Designing a binder for a Hahella histidine phosphatase family protein

This site poses a problem of mixed chemistry. Aromatic and aliphatic side chains lie among glutamines, hydroxyl groups and exposed backbone, much of it in loops. A binder must cover the greasy parts without stripping water from polar groups and leaving them unpaired. The target is a histidine phosphatase family protein from an unclassified Hahella, possibly a single domain of it, and the binder is a helical miniprotein of 81 residues.

Target sequence: MDSMKVILARHGQTVWNQQGRLQGRLNSDLTDQGKAQADRLATEVKQYRFAKVYSSPAIRCMETCKVISPDFEINDLLQEQNFGSYEGLSLHDIDRRDPSARAIIRGEHPSAKACRNAESLLQVAHRANRFLDMVSSNHRHNETILVLTHGNFLKALIWWIHAQDQASASQYTHFNCAYSEITYSNNEWTVSFWGKASHLIGVL

Starting binder: KKMSEEELIEFITELVLEFLRQDDELDADFSPVEKQQIRDMIRDLLKKYGNLDEETLEKLTEEILKIVLEEMKKEKKKFSQ

Folding the sequences together gives this model.
Amino acid sequence: MDSMKVILARHGQTVWNQQGRLQGRLNSDLTDQGKAQADRLATEVKQYRFAKVYSSPAIRCMETCKVISPDFEINDLLQEQNFGSYEGLSLHDIDRRDPSARAIIRGEHPSAKACRNAESLLQVAHRANRFLDMVSSNHRHNETILVLTHGNFLKALIWWIHAQDQASASQYTHFNCAYSEITYSNNEWTVSFWGKASHLIGVL
Amino acid sequence: KKMSEEELIEFITELVLEFLRQDDELDADFSPVEKQQIRDMIRDLLKKYGNLDEETLEKLTEEILKIVLEEMKKEKKKFSQ
């Protein structure tokens, strides 16, 4: 009957999102649009009472999270996929010069790495699972928590819990400051909804 | 002053297109997951701005989705060439 809920959100738009540049472990500032998205997300999620708020250590996640909650805990497991030597490069240029690497970055081949010093999406999924194990062990039934994280982290997470029979995770995109809900009950995570974004559209 | 169904279609379509145009990471060929996200967005907006029964809500949702997907495909096709 009682179940635990996790609300998952992606950070607001950054300068590199706007420019189509790959960020990974590097960072760029939230745009004015990204700050507005964070405000809209903050209003939207007031419908929940969060027992705990977790954030990736990335500055773009912390800056988004500060708009929503004065208190949050940093968790390194929530970091974006490490893209190694591709970080900072234009996605368009990667697609033109290295289409196989771009396919891997897109999540088409979860076991593959884009380069030697990058993570595979499968490695991200494993640390997402470790995070989910931690929260299911440390939080009570009927609690809801908020998690601020990144596009490919979310892609890996939903692929792992929902789509393990699929060869590719590439379809599980997530808009900036959209949010999703997963639910833990009967020792199982299920997806309630994914990528809800209507709060980001229209007049405030 | 309530919008007609035709006015709702035009209004919601333009709101959704404006939102989608802001994202340079979107591919012109939307995945099933992306289509469902857009469908849900449209449904929520129709509920917010319209006073529709369930049958009409679903009909307009699918109609708007078709228009949005067609328009985004045209726009991204230009970019990919």

All structures and binding effects here are computed, and only experiments could confirm them. Each step edits the template, the best design so far, and is compared with it.

Step 1. Glu34Gln and Leu45Phe alter the binder's second helix, where Glu34 hydrogen-bonds to target Thr173 and Leu45 rests on target Ile201. Predicted binding is much weaker, and the template stands. Gln34 trades Thr173 for contact with target Gln171, while Phe45 spreads over target Ser198, Ile201 and Gly202. The lost hydrogen bond or the bulkier ring could be responsible, but the pair cannot be separated here.

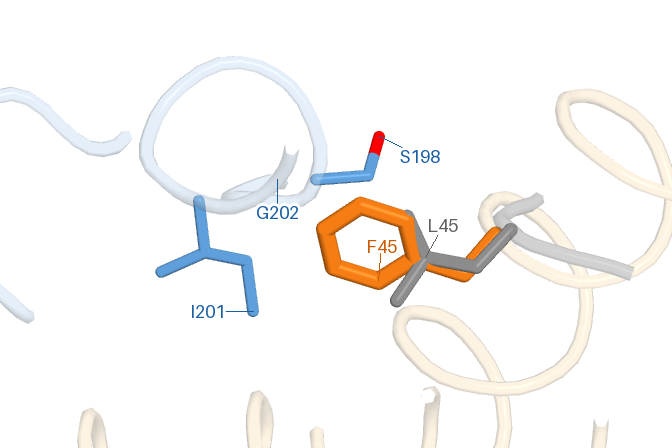
Leu45Phe beside target Ser198, Ile201 and Gly202, with the old side chain gray, the new one orange and target residues blue. Each close-up shows one of several predicted models, with close polar atoms joined by dashes; the text goes by what most predictions agree on, which may be fewer bonds.

Step 2. Ser31Thr adds a methyl group to a binder loop residue that touches target Gln171 and hydrogen-bonds to its backbone. Predicted binding is essentially unchanged, so Ser31 stays. Threonine makes the same contacts, which suggests that the shared hydroxyl does the work.

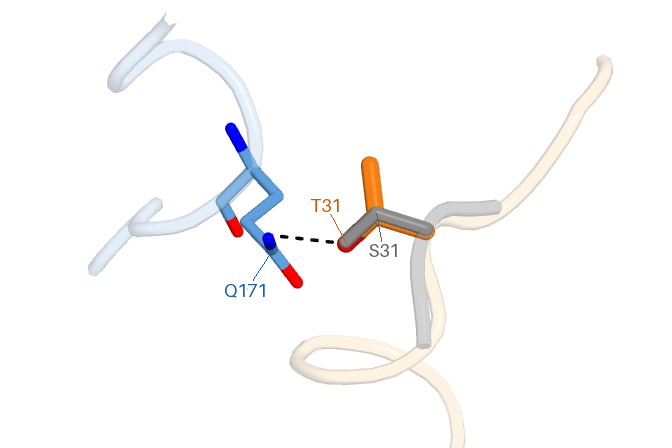
Ser31Thr beside target Gln171.

Step 3. Asp44Gln replaces a second-helix carboxylate that lies against target Ser198 and hydrogen-bonds to it. The edit is computed to be unfavorable and is dropped. Gln44 still touches Ser198, but the bond is gone. A short, charged acceptor probably meets this serine better than a longer, neutral amide.

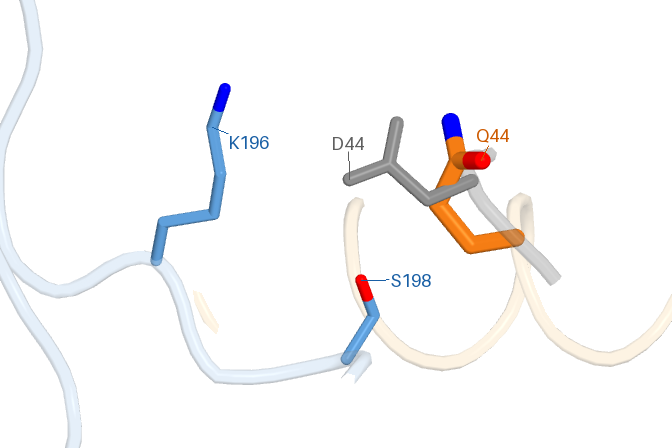
Asp44Gln with target Lys196 and Ser198.

Step 4. Phe19Arg changes a first-helix residue whose ring sits among target Phe175, Leu200 and Ile201. The predicted effect is strongly negative, and Phe19 is retained. The variant cannot be placed reliably on the target, so its contacts are unknown. Burying a charged guanidinium among these hydrocarbons would likely cost hydration with little in return.

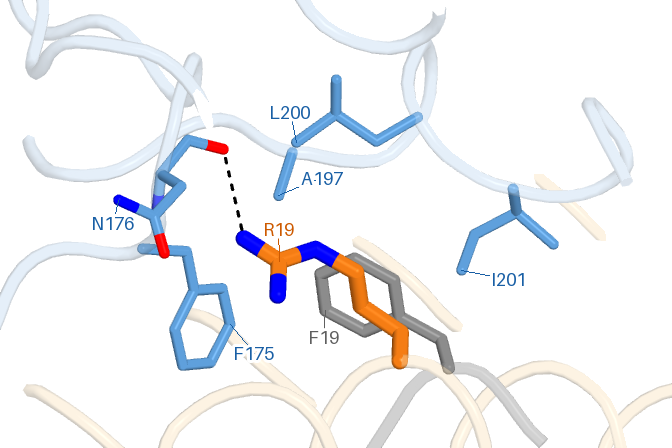
Phe19Arg with target Phe175, Asn176, Ala197, Leu200 and Ile201.

Step 5. Leu20Asn is paired with Glu25Leu. Binder Leu20, in the first helix, leans on target Phe175, while Glu25, in the following loop, forms a salt bridge with target Arg10 and a hydrogen bond with target Asn17. Together the edits are predicted to weaken binding greatly, and neither is kept. No dependable binding arrangement emerges. A hydrophobic contact and a charge pair are removed at once, and either loss might matter.

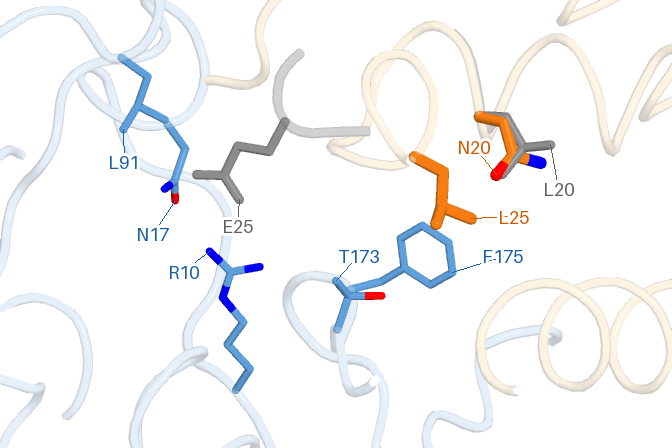
Glu25Leu and Leu20Asn, overlaid on the earlier design's pose, with target Arg10, Asn17, Leu91 and Phe175.

Step 6. Pro32Ile and Val33Ile change the start of the binder's second helix. Pro32 only grazes target Gln171, whereas Val33 sits against target Gln171 and Tyr172. Predicted binding is weaker, leaving the template as it is. Both isoleucines have the same partners as their predecessors, so the contacts offer no explanation.

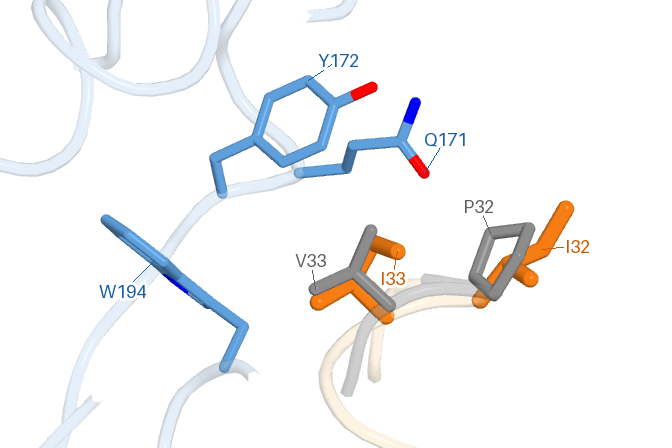
Val33Ile and Pro32Ile near target Gln171, Tyr172 and Trp194.

Step 7. Asp24Pro edits the loop after the binder's first helix, where the aspartate scarcely reaches target Asn17 and Gln18. This is computed to be favorable, and Pro24 enters the template. The proline settles against Gln18. Its ring also restricts the backbone, so it may hold the loop in a useful shape while replacing a charge that had no evident partner.

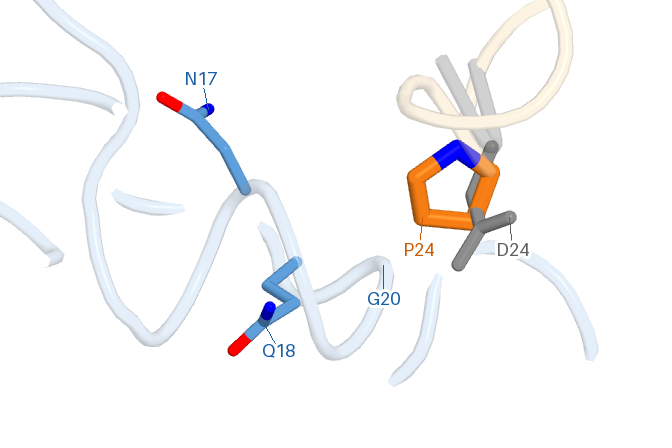
Asp24Pro with target Asn17, Gln18 and Gly20.

Step 8. Tyr49Phe removes a second-helix hydroxyl that hydrogen-bonds to the backbone of target Val203. The predicted effect is negative, so Tyr49 remains. Phe49 has no lasting contact with the target, although binder Met41 now touches target Ser198. The hydroxyl appears to be what ties this ring to the edge of the site.

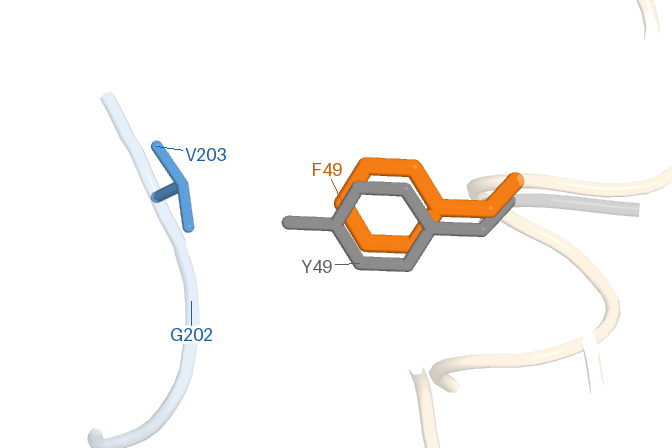
Tyr49Phe near target Gly202 and Val203.

Step 9. Leu15Met and Val33Asn are made together. Leu15, in the binder's first helix, covers target Ile201 and Gly202, and Val33 meets target Gln171 and Tyr172. Predicted binding holds about level, and the template is unchanged. Met15 keeps only Ile201, while Asn33 keeps both partners. Binder Gln37 and Leu45 pick up contacts as Gln22 and Pro24 lose some, so gains and losses may cancel.

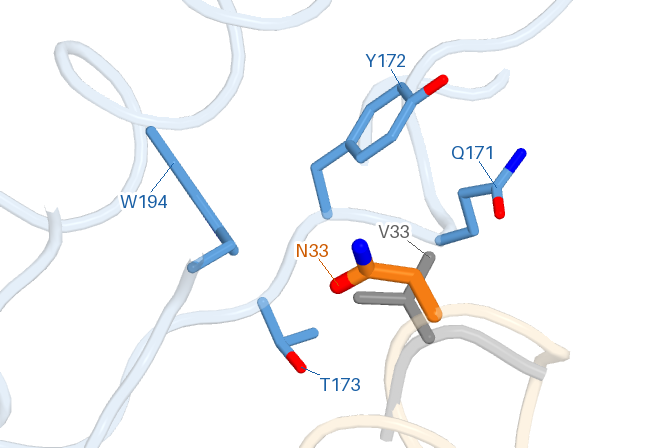
Val33Asn with target Gln171, Tyr172, Thr173 and Trp194.

Step 10. Val33Ile, now alone, lengthens the binder side chain facing target Gln171 and Tyr172. It is predicted to weaken binding and is set aside. The local partners are the same, but binder Glu25 loses its bonds to target Arg10 and Asn17. The extra carbon may nudge the binder's seating, and it could account for step 6 without any help from Pro32Ile.

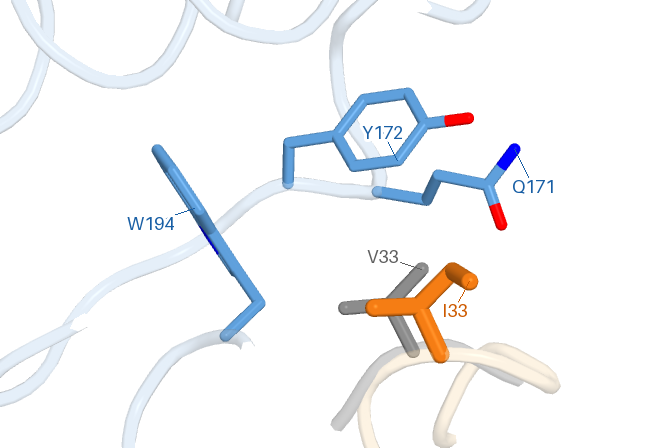
Val33Ile with target Gln171, Tyr172 and Trp194.

Step 11. Leu20Arg and Lys48Arg replace a binder leucine lying on target Phe175 and a second-helix lysine that brushes target Val203. The pair is computed to be highly unfavorable and is discarded. Arg48 gains a hydrogen bond to the backbone of target Ser198, but Arg20 finds no stable partner, and binder Leu15, Glu25 and Leu26 also lose contacts. Together with step 5, this suggests that position 20 needs a hydrophobic side chain, though neither step isolates it.

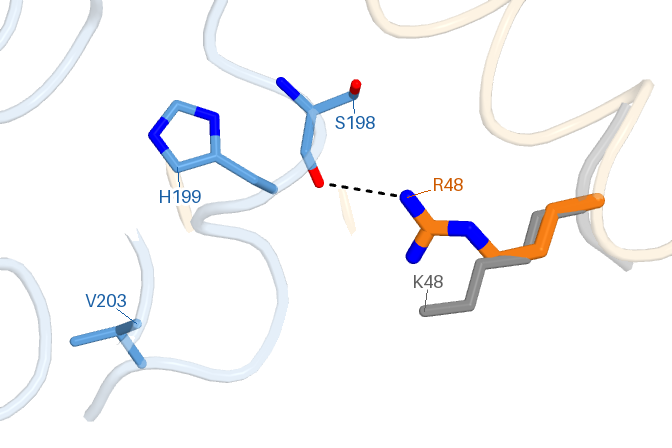
Lys48Arg with target Ser198, His199 and Val203.

Step 12. Gln37His is combined with Leu45Phe in the binder's second helix. Gln37 hydrogen-bonds to the backbone of target Thr173 and lies over target Gly195, and Leu45 contacts target Ile201. Predicted binding is far weaker, and both original residues stay. The binder shifts: His37 bonds to the backbone of target Trp194, Phe45 touches target Ser198 and Ile201, and binder Leu20 leaves target Phe175. Phe45 is shared with step 1, making its bulk a suspect, but each time a bond to Thr173 is also lost.

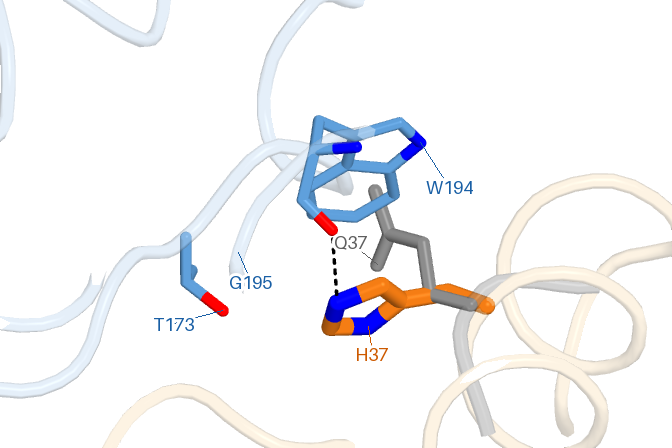
Gln37His, with the old binder overlaid on the new pose, beside target Thr173, Trp194 and Gly195.

Step 13. Glu25Trp puts a large aromatic ring in place of the binder's link to target Arg10 and Asn17. The predicted effect is roughly neutral, and the edit is not adopted. Trp25 reaches target Gly20, Leu91, Ile94, Ile105 and Arg106, with hydrogen bonds involving Gly20 and Arg106, while binder Gln22, Pro24 and Gln37 each give up a contact. The new packing may simply offset these losses. The salt bridge, at least, seems replaceable.

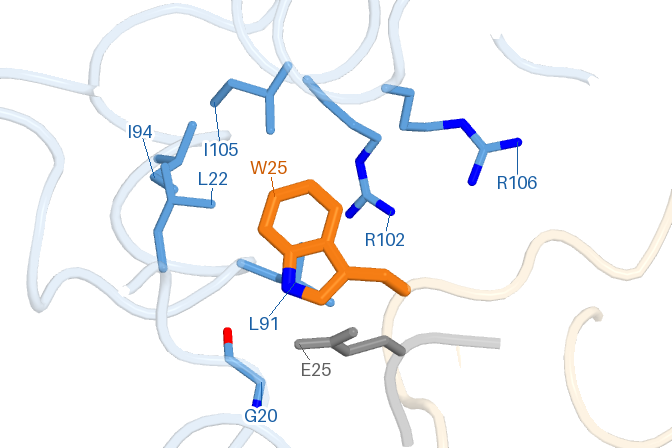
Glu25Trp among target Gly20, Leu91, Ile94, Ile105 and Arg106.

Step 14. Glu25Ile and Met41Ala remove the binder's bonds to target Arg10 and Asn17 and trim a second-helix methionine resting on target Ile201. Predicted binding is stronger, and both edits join the template. Ile25 touches target Gly20, Ala41 sits against target Ser198, and binder Leu26 leaves target Phe175. The smaller residue at 41 may let the helix seat more comfortably, although this step cannot divide the credit.

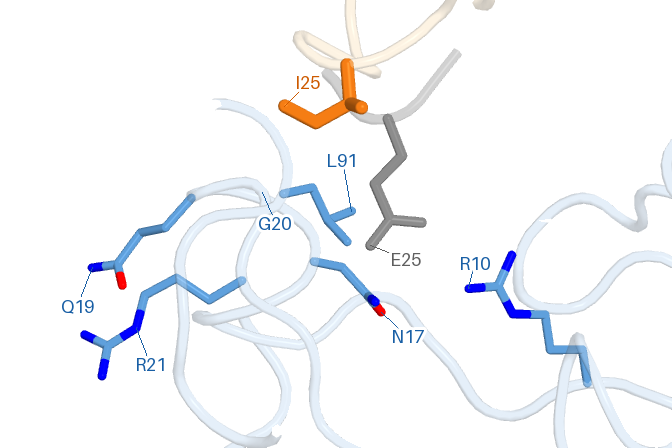
Glu25Ile with target Arg10, Asn17, Gly20 and Leu91.

Step 15. Glu34Trp replaces the second-helix glutamate that hydrogen-bonds to target Thr173. The edit is predicted to strengthen binding and is carried forward. Trp34 lies against target Phe175. In the binder's loop, Asp23 now bonds to target Gln13, Pro24 touches target Asn17 and Leu26 meets target His92, while Ile25 leaves target Gly20. Aromatic packing plausibly more than repays the lost bond, a compensation that glutamine could not offer in step 1.

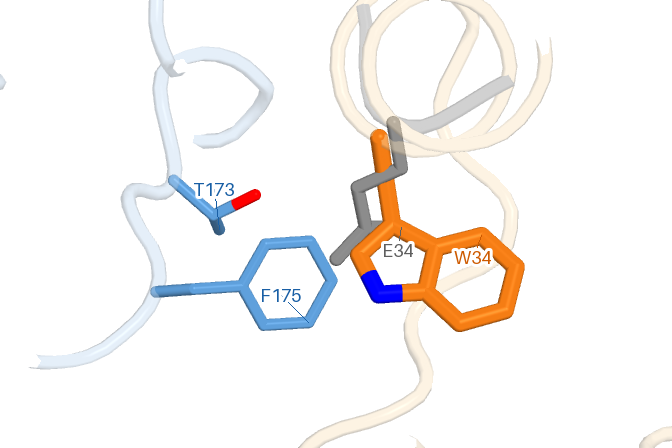
Glu34Trp beside target Thr173 and Phe175.

Step 16. Ala41Met restores the long side chain where binder Ala41 meets target Ser198. The predicted effect is sharply negative, so the template keeps alanine. Met41 returns to target Ile201, and binder Ile25 and Tyr49 regain contacts, but the loop contacts gained in step 15 disappear. Methionine probably props the binder in a poorer position. This isolates a preference for alanine, at least with Trp34 present.

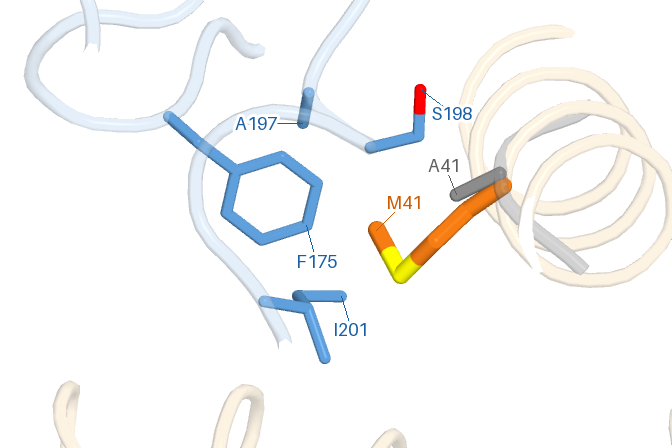
Ala41Met with target Phe175, Ala197, Ser198 and Ile201.

The best design is the template from step 15, carrying Asp24Pro, Glu25Ile, Glu34Trp and Met41Ala. Its predicted binding is much stronger than that of the starting binder, and its interface is modelled with confidence.

Final binder: KKMSEEELIEFITELVLEFLRQDPILDADFSPVWKQQIRDAIRDLLKKYGNLDEETLEKLTEEILKIVLEEMKKEKKKFSQ

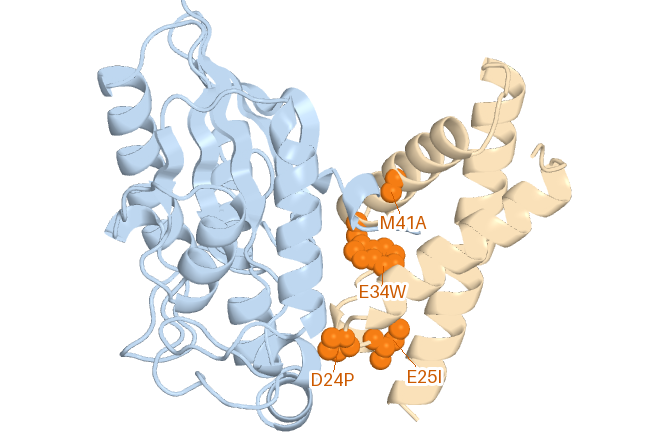
The final complex, with the target pale blue, the binder pale orange and side chains that differ from the start as orange spheres.

The predictions favor a hydrophobic center built around target Phe175, Leu200, Ile201 and Gly202. Binder Phe19, Leu20, Trp34 and Ile38 gather around Phe175, with Phe19 also reaching Leu200 and Ile201, Leu45 covering Ile201 and Leu15 covering Gly202. An aromatic ring suits positions 19 and 34, whereas position 41, facing target Ser198, does better with small alanine.

Around this center, the predictions favor well-placed polar groups: a hydroxyl at binder position 31 for the backbone of target Gln171, and aspartate at 44 for target Ser198. Binder Gln37 bonds to the backbone of target Thr173, and Gln22 and Asp23 engage target Gln33 and Gln13, though none of these three is edited alone. Tyrosine is preferred to phenylalanine at 49, even though its bond is absent from the final model. In the binder's loop, proline suits position 24, and position 25 need not be charged.

The predictions argue against arginine at binder position 19, isoleucine at 33, methionine at 41 and glutamine at 44. Polar residues at 20 and phenylalanine at 45 also look risky, with the caveat that they appear only in paired edits.